How does a protein grip a surface crowded with negative charge? The site considered here, on a blue (type 1) copper domain-containing protein from Hyphomicrobiales, is rich in glutamate and aspartate, with exposed strand backbone and a few nonpolar side chains among them. Water already suits those polar groups well, and a binder that displaces it has to offer something in return.

The target sequence is: MQFLRIGLALTTLAVAAPAFADSTVNVKLWDKNGDMNADAKMGLGMPANMSMAMMKIQVDKKVVPAGKVTFDVTNTSKATVHEMIVVPVTDPKKTTLPYISNENRVDEDAAGHLGEVSELDPGKSGSLTLDLKPGFYAVFCNIPDHFMNGMWATIKVQ

The starting binder, a nanobody, is: AVQLQASGGGFVQPGGSLRLSCAASGFTFSTAHMGWFRQAPGKEREFVSYIKARTGRPYYADSVKGRFTISRDNSKNTVYLQMNSLRAEDTATYYCAKVRVSSRPYLEESYDYWGQGTQVTVSS

Modelled complex:
Amino acid sequence: MQFLRIGLALTTLAVAAPAFADSTVNVKLWDKNGDMNADAKMGLGMPANMSMAMMKIQVDKKVVPAGKVTFDVTNTSKATVHEMIVVPVTDPKKTTLPYISNENRVDEDAAGHLGEVSELDPGKSGSLTLDLKPGFYAVFCNIPDHFMNGMWATIKVQ
Amino acid sequence: AVQLQASGGGFVQPGGSLRLSCAASGFTFSTAHMGWFRQAPGKEREFVSYIKARTGRPYYADSVKGRFTISRDNSKNTVYLQMNSLRAEDTATYYCAKVRVSSRPYLEESYDYWGQGTQVTVSS
């Protein structure tokens, strides 16, 4: 007398941890070493040489979850002061930031300044933690002319 | 020891002007960002203004923008607040403060040293 037993398949449940962990974004404030010379600025108060066009903000993560985001910022320049300002943006493809032409900088107040790691000397570091809602954010250097020379990046928080 | 000595407060009629000063010692002033806060009786301390060390770039709370001007003189280790077109709601104790390396300039926790304050009273 043989009893056929139908075995129940046990599926192991992988329990996904809640996605509330803090995020860290490593931020490099960079310019071209040895070729970027702050003393080589043009007499018009605007950087016009190609060395000034060789500056950028590099982030290691362009997408992070909403919540606490820590920006670990290092100025890797050998010669130039740089900074990081954080603002919200509506559409990173189309958004222009309010600009003060006679000061060659973004109007940080009108742009919705959320926080900063300000005026780092060459080789110095700083850290900023913000509680960010889902959306788009810009990080930029607001030393005169640096934003217009492309010293910015965008981050999506989701 | 870090010291921040605010002065220049007083009584003024609405529409009047005052200039506050904050003399600093005990740290390298020329590399320190500085700010002004104020506190009215029964209210939380609130941000007024912030000035960067190297560029001297100012930043203002919306409530004072266009009326107040922050400035600094590194040769005198002093930060100033020029207050014009004063209103009754500007009545407060005004504090100068030294900023940490990283900041959210609206938040008190971004500031690691505070002055004693100076009283500003705007009354008709």
């Amino acid at each position: 007398m043989q009893f056929l037993r139908i075995g129940l398949a046990l599926t192991t449940l992988a329990v996904a941890a809640p996605a509330f962990a803090d995020s860290t974004v490593n931020v490099k404030l960079w310019d071209k070493n040895g070729d970027m010379n702050a003393d080589a600025k043009m007499g018009l108060g605007m950087p016009a040489n190609m060395s000034m066009a060789m500056m950028k903000i590099q982030v290691d993560k362009k997408v992070v979850p909403a919540g606490k985001v820590t920006f670990d910022v290092t100025n890797t320049s050998k010669a130039t002061v740089h900074e990081m300002i954080v603002v919200p943006v509506t559409d990173p493809k189309k958004t222009t930031l309010p600009y003060i032409s006679n000061e060659n900088r973004v109007d940080e107040d009108a742009a919705g300044h959320l926080g900063e790691v300000s005026e780092l000397d060459p080789g110095k570091s700083g850290s900023l933690t913000l509680d960010l809602k889902p959306g788009f954010y810009a990080v930029f250097c607001n030393i005169p002319d640096h934003f217009m020379n492309g010293m910015w990046a965008t981050i999506k928080v989701q | 020891a870090v010291q921040l000595q605010a002065s220049g407060g007083g009584f003024v009629q609405p529409g009047g002007s005052l200039r506050l000063s904050c003399a600093a010692s005990g740290f390298t002033f020329s590399t320190a960002h500085m700010g002004w806060f104020r506190q009215a009786p029964g209210k939380e301390r609130e941000f007024v203004s912030y000035i960067k060390a190297r560029t001297g770039r100012p930043y203002y709370a919306d409530s004072v923008k266009g009326r107040f001007t922050i400035s600094r003189d590194n040769s005198k280790n002093t930060v100033y607040l020029q207050m014009n077109s004063l209103r009754a709601e500007d009545t407060a104790t005004y504090y100068c403060a030294k900023v940490r390396v990283s900041s959210r300039p609206y938040l008190e926790e971004s500031y690691d040293y505070w002055g004693q304050g100076t009283q500003v009273t705007v009354s008709s």

All structures and binding changes here come from a structure prediction model, with nothing measured in the lab. Numbering runs sequentially along each chain and follows no antibody scheme. Target residues are always marked as such, and all others belong to the binder. Each mutant is built from and compared with the reference, the best design so far, beginning with the starting nanobody.

What happens with Arg54→Asn/Tyr59→Leu, both in the binding loop CDR2?

Prediction: This mutant is expected to be a far weaker binder. In the reference, Arg54 forms a salt bridge with target Asp121, while Tyr59 rests against target Glu108 and His113. Losing both the charge and the ring plausibly matters, but the model cannot place the mutant reliably, so its contacts are unknown.

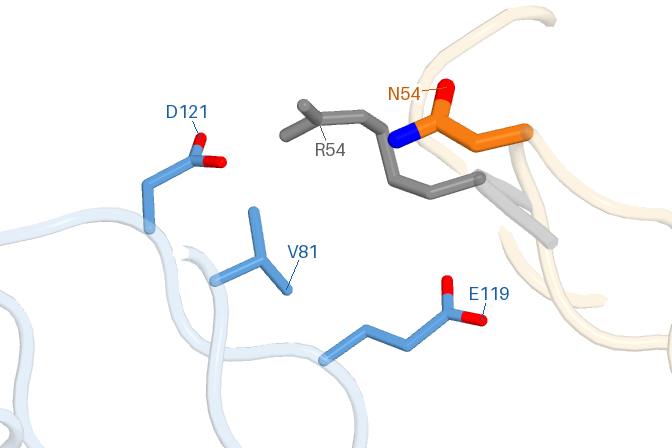
Arg54→Asn, overlaid on the reference pose near target Val81, Glu119 and Asp121, with the old side chain gray, the new one orange and target residues blue. Dashes in these pictures mark polar contacts in a single prediction; only those that persist from model to model count as bonds in the text.

What about His33→Ile/Arg57→Phe/Ser103→Gly, one substitution in each binding loop?

Prediction: The combination is expected to help, and it becomes the reference. Arg57 paired with target Glu83 and Glu108 but sat near the like charge of target Arg105. Phe57 instead lies against target Glu103, Arg105 and Pro144, perhaps trading repulsion for packing. Ile33 touches target Ser118 but no longer Glu119, and Gly103 keeps the backbone hydrogen bond to target Glu116. Elsewhere, Tyr59, Arg104 and Tyr106 gain contacts with target Arg105, Leu114 and His113, respectively. No single substitution can take the credit.

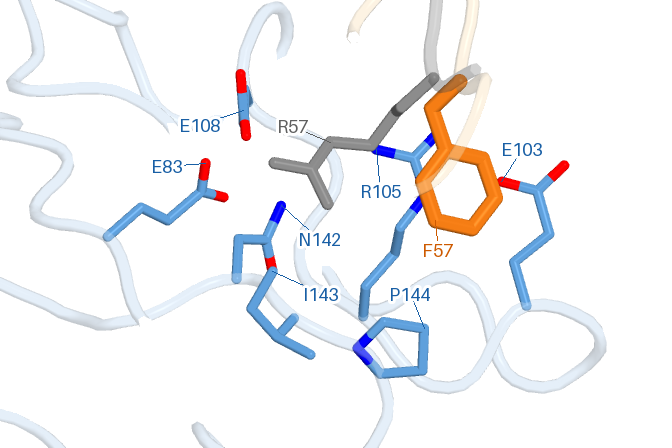
Arg57→Phe among target Glu83, Glu103, Arg105, Glu108 and Pro144.

How does Thr55→Val/Phe57→Tyr/Ser102→Arg fare?

Prediction: By the model, it is far less likely to bind. Valine lacks the hydroxyl that Thr55 offers target Glu119, and tyrosine adds one to the ring beside target Pro144. In CDR3, a long arginine replaces a small serine that touches target Val117 and bonds to the target's Ser127 backbone. Any of these could be responsible, and no dependable bound structure emerges to distinguish them.

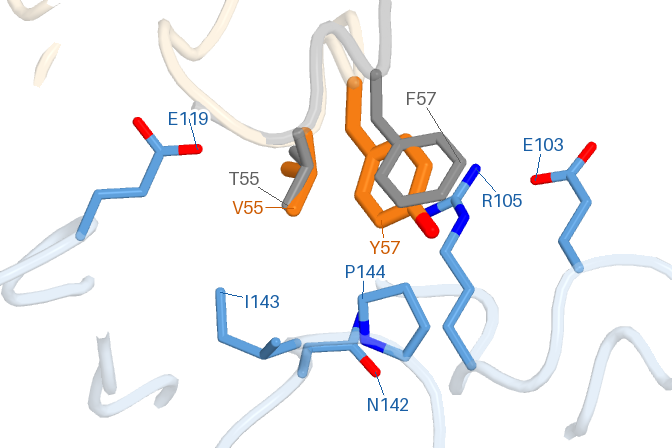
Phe57→Tyr and Thr55→Val with target Glu103, Arg105, Glu119 and Pro144.

What does Tyr59→Asn/Arg104→Lys/Tyr106→Phe do?

Prediction: Predicted affinity is about the same, and the reference stays. Asn59 gives up hydrogen bonds to target Arg105 and Glu108, and Lys104 only brushes target Leu114. Phe106 still leans on target His113 but no longer bonds to its backbone. The contacts do not explain why these losses cost so little, though the result suggests those bonds are dispensable here.

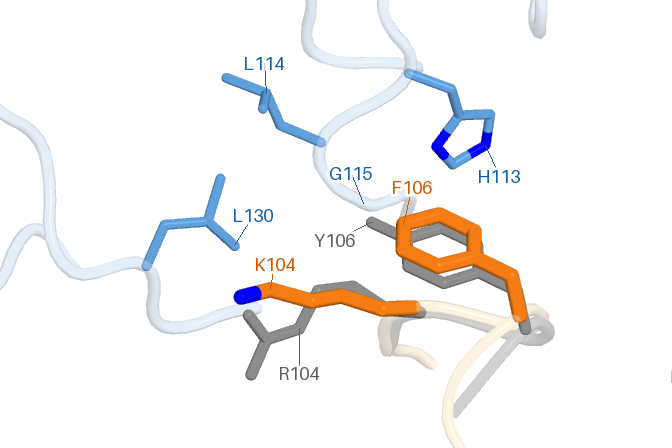
Arg104→Lys and Tyr106→Phe near target His113, Leu114, Gly115 and Leu130.

How does CDR2 respond to Arg54→His/Thr55→Asn?

Prediction: The pair is expected to hurt. His54 stays against target Val81 and Glu119 but loses the salt bridge to target Asp121, as expected of a mostly neutral side chain. Asn55 leaves target Glu119 for the target's Arg105, Asn142 and Pro144. The binder shifts, and Phe57 slides off target Glu103 and Pro144. The new contacts apparently do not repay the old.

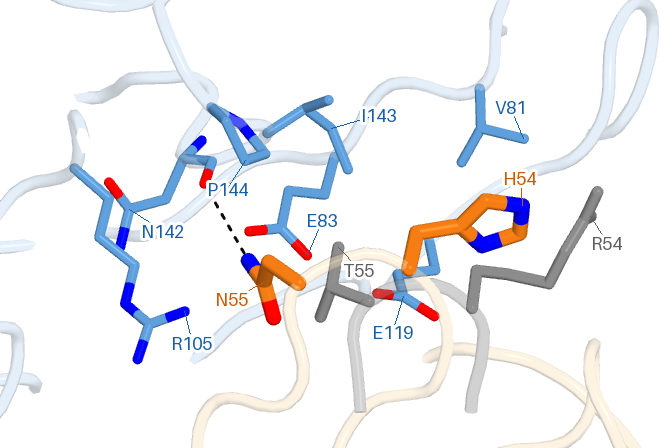
Thr55→Asn and Arg54→His with target Val81, Arg105, Glu119, Asn142 and Pro144.

What follows from Ala53→Lys/Arg54→Lys/Arg104→Met?

Prediction: Predicted affinity is lower. The contacts offer little explanation: Lys53 adds a hydrogen bond to the target's Glu119 backbone, Lys54 keeps the bridge to target Asp121 while leaving target Val81, and Met104 still meets target Leu114. Extra bulk at 53 or the missing charge at 104 could contribute.

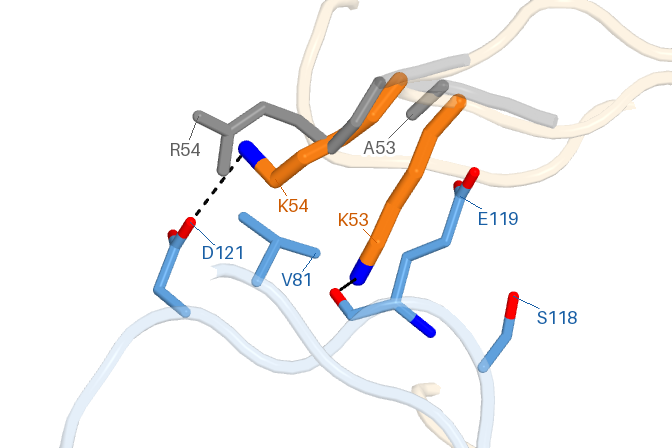
Arg54→Lys and Ala53→Lys beside target Val81, Ser118, Glu119 and Asp121.

What is the effect of Phe57→Tyr/Ser102→Val?

Prediction: A much weaker binder is expected. Tyr57 retains target Arg105 but loses target Glu103 and Pro144. Val102 cannot make serine's hydrogen bond to the target's Ser127 backbone, and its neighbor Gly103 loses its bond to target Glu116. Although Tyr50 picks up that glutamate, the pattern suggests a poorer fit in both CDR2 and CDR3.

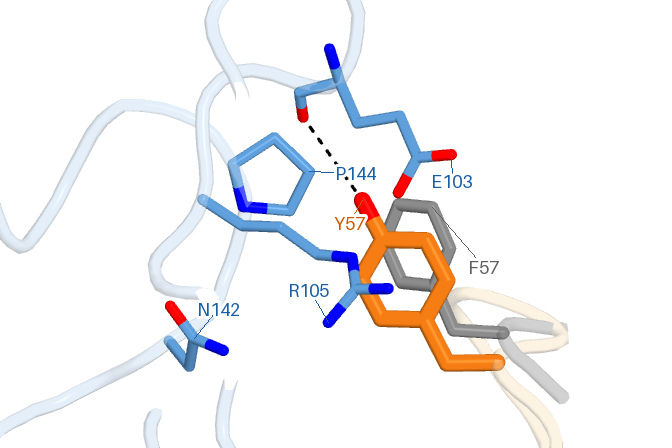
Phe57→Tyr near target Glu103, Arg105, Asn142 and Pro144.

What does Arg54→Asn do on its own?

Prediction: It is expected to hurt. Asn54 preserves the packing against target Val81 and Glu119, as well as the backbone hydrogen bond to the latter. Only the salt bridge to target Asp121 disappears. This clean comparison suggests that position 54 benefits from a positive charge on a side chain long enough to reach that aspartate.

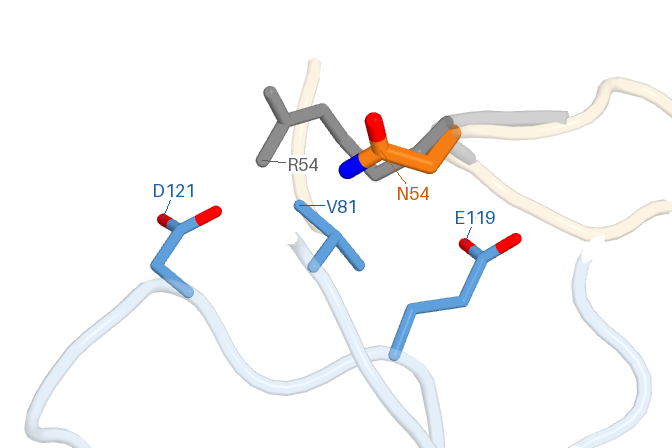
Arg54→Asn beside target Val81, Glu119 and Asp121.

Where does Ile33→His/Phe57→Gly/Gly103→Ser lead?

Prediction: Predicted affinity is far lower. His33 regains target Glu119, but Gly57 has no side chain to replace the ring's packing and only grazes target Arg105 and Glu108. Ser103 loses the backbone bond to target Glu116. Added contacts from Arg54 and Thr55 to target Glu119 seem unable to compensate.

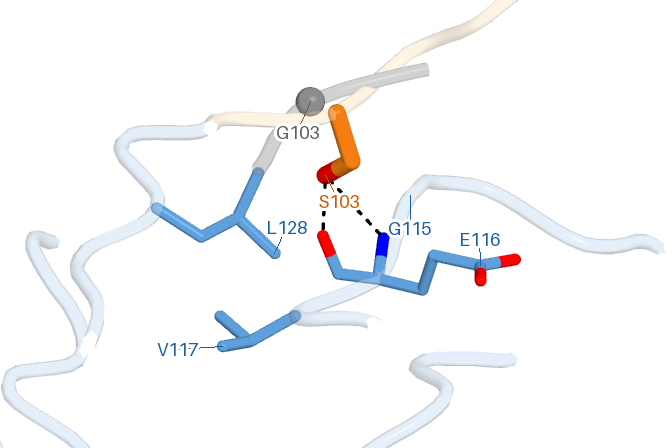
Gly103→Ser with target Gly115, Glu116, Val117 and Leu128.

How about Tyr50→Thr/Arg54→Ile/Pro105→Asp?

Prediction: The model makes binding much less likely. Tyr50 has only marginal contact in the reference, but isoleucine at 54 removes the charge facing target Asp121. Aspartate at 105 puts an acid where proline lay against target Glu116, which could cause repulsion. These remain inferences, since the mutant has no trustworthy modelled placement.

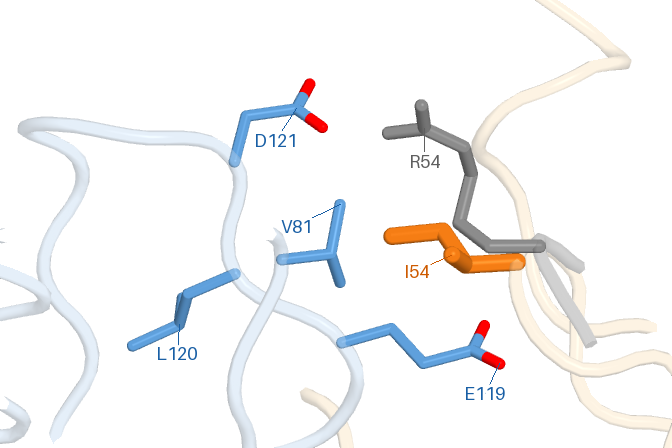
Arg54→Ile, overlaid on the reference pose near target Val81, Glu119, Leu120 and Asp121.

What does Pro105→Tyr alone do in CDR3?

Prediction: This mutant is expected to be a stronger binder and becomes the reference. Tyr105 keeps proline's contact with target Glu116 and extends to target Ser118, although Tyr106 loses its bond to the target's His113 backbone. A broad, uncharged ring probably covers this strand better, and removing proline may also let the loop adjust.

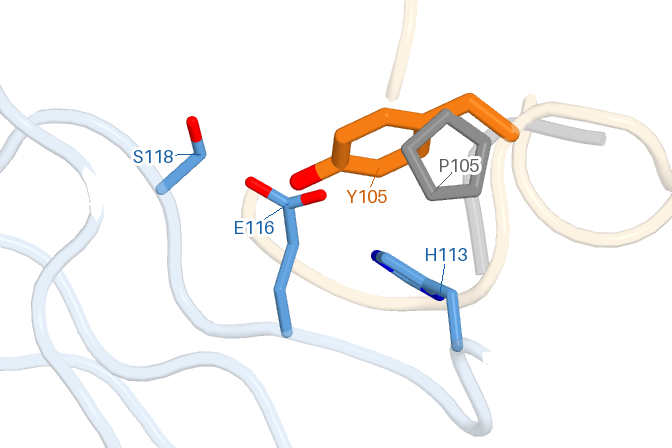
Pro105→Tyr beside target His113, Glu116 and Ser118.

What comes of Gly56→Glu/Phe57→Met/Arg104→Leu?

Prediction: These substitutions are expected to hurt badly. Glu56 finds no lasting partner and brings negative charge near target Glu119. Flexible Met57 touches target Arg105 and Glu108 but abandons target Glu103 and Pro144, while Leu104 hardly reaches target Leu114. Poorer packing and a more negative binder may both contribute.

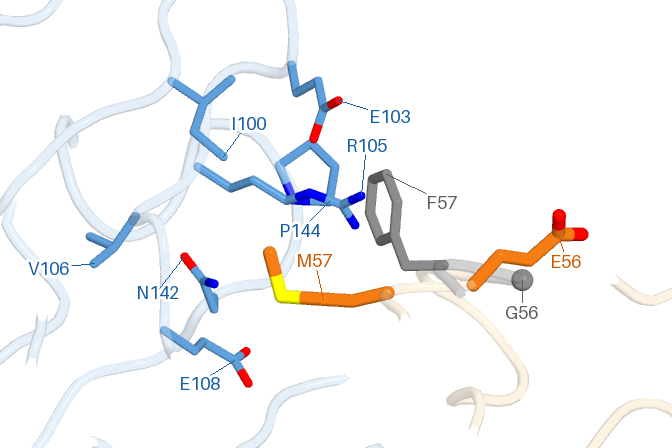
Phe57→Met and Gly56→Glu near target Glu103, Arg105, Glu108 and Pro144.

How does Arg54→Lys/Tyr59→Phe/Val101→Gln compare?

Prediction: Predicted affinity is higher, and all three substitutions enter the reference. Lys54 maintains the bridge to target Asp121 and adds contact with target Val81. Phe59 stays against target Glu108 without tyrosine's hydrogen bonds, and Gln101, like valine, only skims the target near Ser118. Lysine evidently can supply the charge at 54, but the contacts leave the source of the gain unclear.

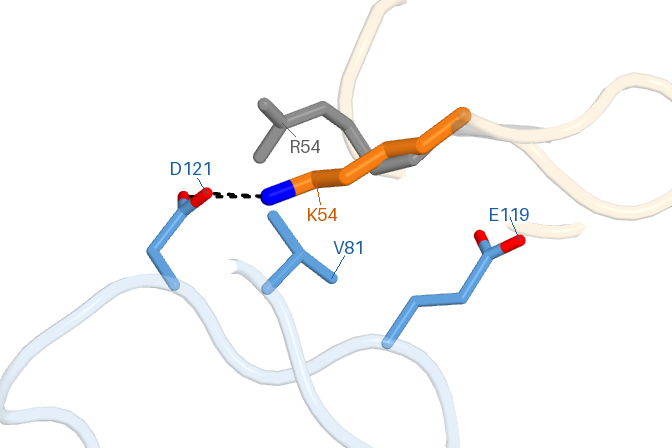
Arg54→Lys with target Val81, Glu119 and Asp121.

What happens with Phe59→Tyr/Tyr106→Arg?

Prediction: By the model, this mutant is more likely to bind, and it becomes the reference. The restored hydroxyl at 59 bonds to target Arg105 and Glu108. Arg106 replaces tyrosine's hydrogen bond to target Asp109 with a salt bridge, a natural match for an acid, and Lys52 gains a hydrogen bond to target Ser118. Either substitution, or both, could account for the gain.

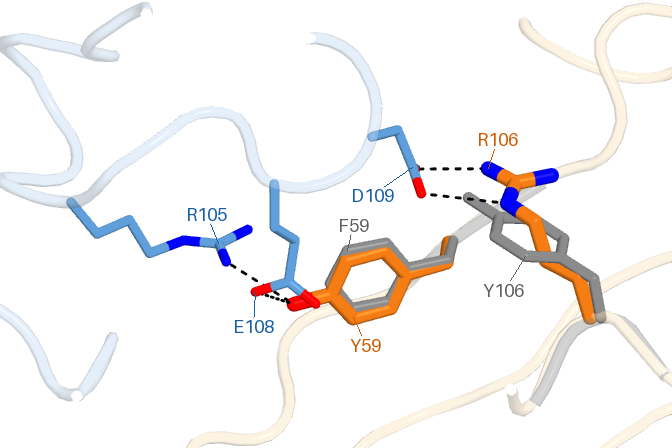
Phe59→Tyr and Tyr106→Arg with target Arg105, Glu108 and Asp109.

How does Tyr59→Thr/Gly103→Ala/Arg104→His perform?

Prediction: It is expected to be a far weaker binder. Short Thr59 loses the hydrogen bonds to target Arg105 and Glu108, and Lys52 lets go of target Ser118. Ala103 still bonds to target Glu116, while His104 keeps target Leu114 and adds a bond to the target's His113 backbone. Since earlier mutants tolerate losing the bonds at 59, the added methyl at 103 or the lost charge at 104 may matter too.

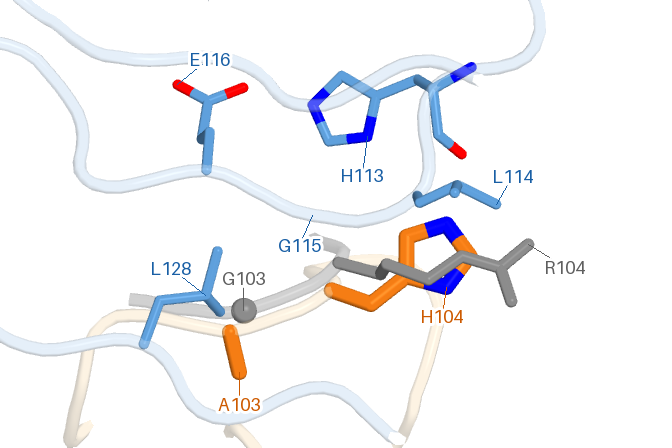
Gly103→Ala and Arg104→His near target His113, Leu114, Glu116 and Leu128.

What does Phe57→Gly/Gly103→Ser/Tyr105→Pro change?

Prediction: Predicted affinity is much lower. Two aromatic rings vanish together, leaving Gly57 scarcely in reach of target Arg105 and Pro105 with only faint contact to target His113 and Glu116. Ser103 keeps its backbone bond, but neighboring Ser102 comes away from target Val117. Lost packing is a plausible cause.

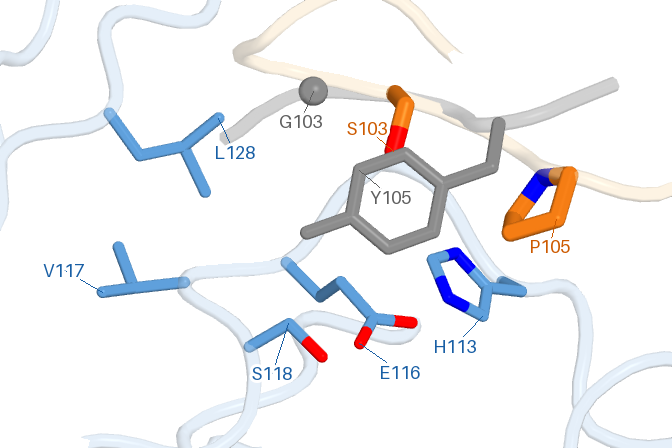
Gly103→Ser and Tyr105→Pro with target His113, Glu116, Val117 and Ser118.

What results from Ala53→Gly/Lys54→Arg/Gly103→Ser?

Prediction: The combination is expected to hurt greatly. Yet all three positions keep their backbone bonds, and Arg54 still pairs with target Asp121. The visible losses lie elsewhere, as Lys52 leaves target Ser118 and Ser102 leaves target Leu128, and they hardly explain so large a drop. Glycine may loosen CDR2, or serine may crowd CDR3 against the target strand.

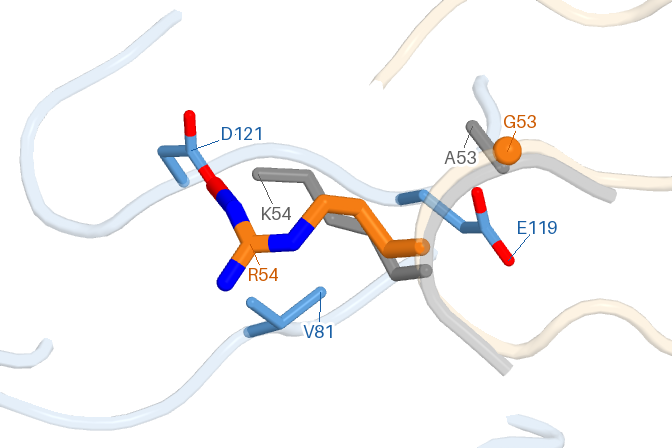
Lys54→Arg and Ala53→Gly beside target Val81, Glu119 and Asp121.

The best design overall is the reference produced by Phe59→Tyr/Tyr106→Arg. Relative to the start it carries His33→Ile/Arg54→Lys/Arg57→Phe/Val101→Gln/Ser103→Gly/Pro105→Tyr/Tyr106→Arg. It is expected to be a far stronger binder, and its interface is modelled with confidence.

Its sequence is: AVQLQASGGGFVQPGGSLRLSCAASGFTFSTAIMGWFRQAPGKEREFVSYIKAKTGFPYYADSVKGRFTISRDNSKNTVYLQMNSLRAEDTATYYCAKVRQSGRYRLEESYDYWGQGTQVTVSS

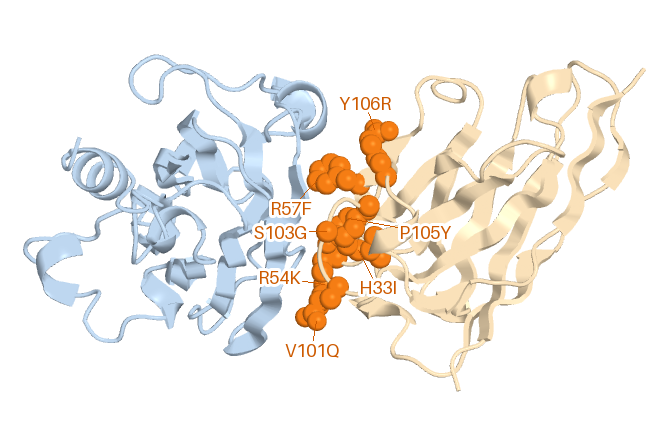
The whole final complex, with the target pale blue, the binder pale orange and side chains that differ from the start as orange spheres.

For this target, the predictions favor positive charges placed opposite particular acids: Lys52 facing target Glu83 and Glu116, lysine or arginine at 54 facing target Asp121, and Arg106 facing target Asp109. Of these, only position 54 is tested alone. They also favor aromatic packing, with Phe57 against target Glu103, Arg105 and Pro144, and Tyr105 across target Glu116 and Ser118.

Close hydrogen bonding completes the modelled interface. The backbone of residues 53 to 55 and the Thr55 hydroxyl hold target Glu119, while small Ser102 and Gly103 bond to the target backbone at Ser127 and Glu116. Tyr59 reaches target Arg105 and Glu108 but seems more replaceable, and position 104, beside target Leu114, fares best in designs that keep it positive.

The predictions disfavor a neutral residue at 54. They also argue against adding acids at 56 or 105, replacing Phe57 or Thr55, and enlarging residues 102 or 103, though these warnings all come from mutants with several substitutions at once.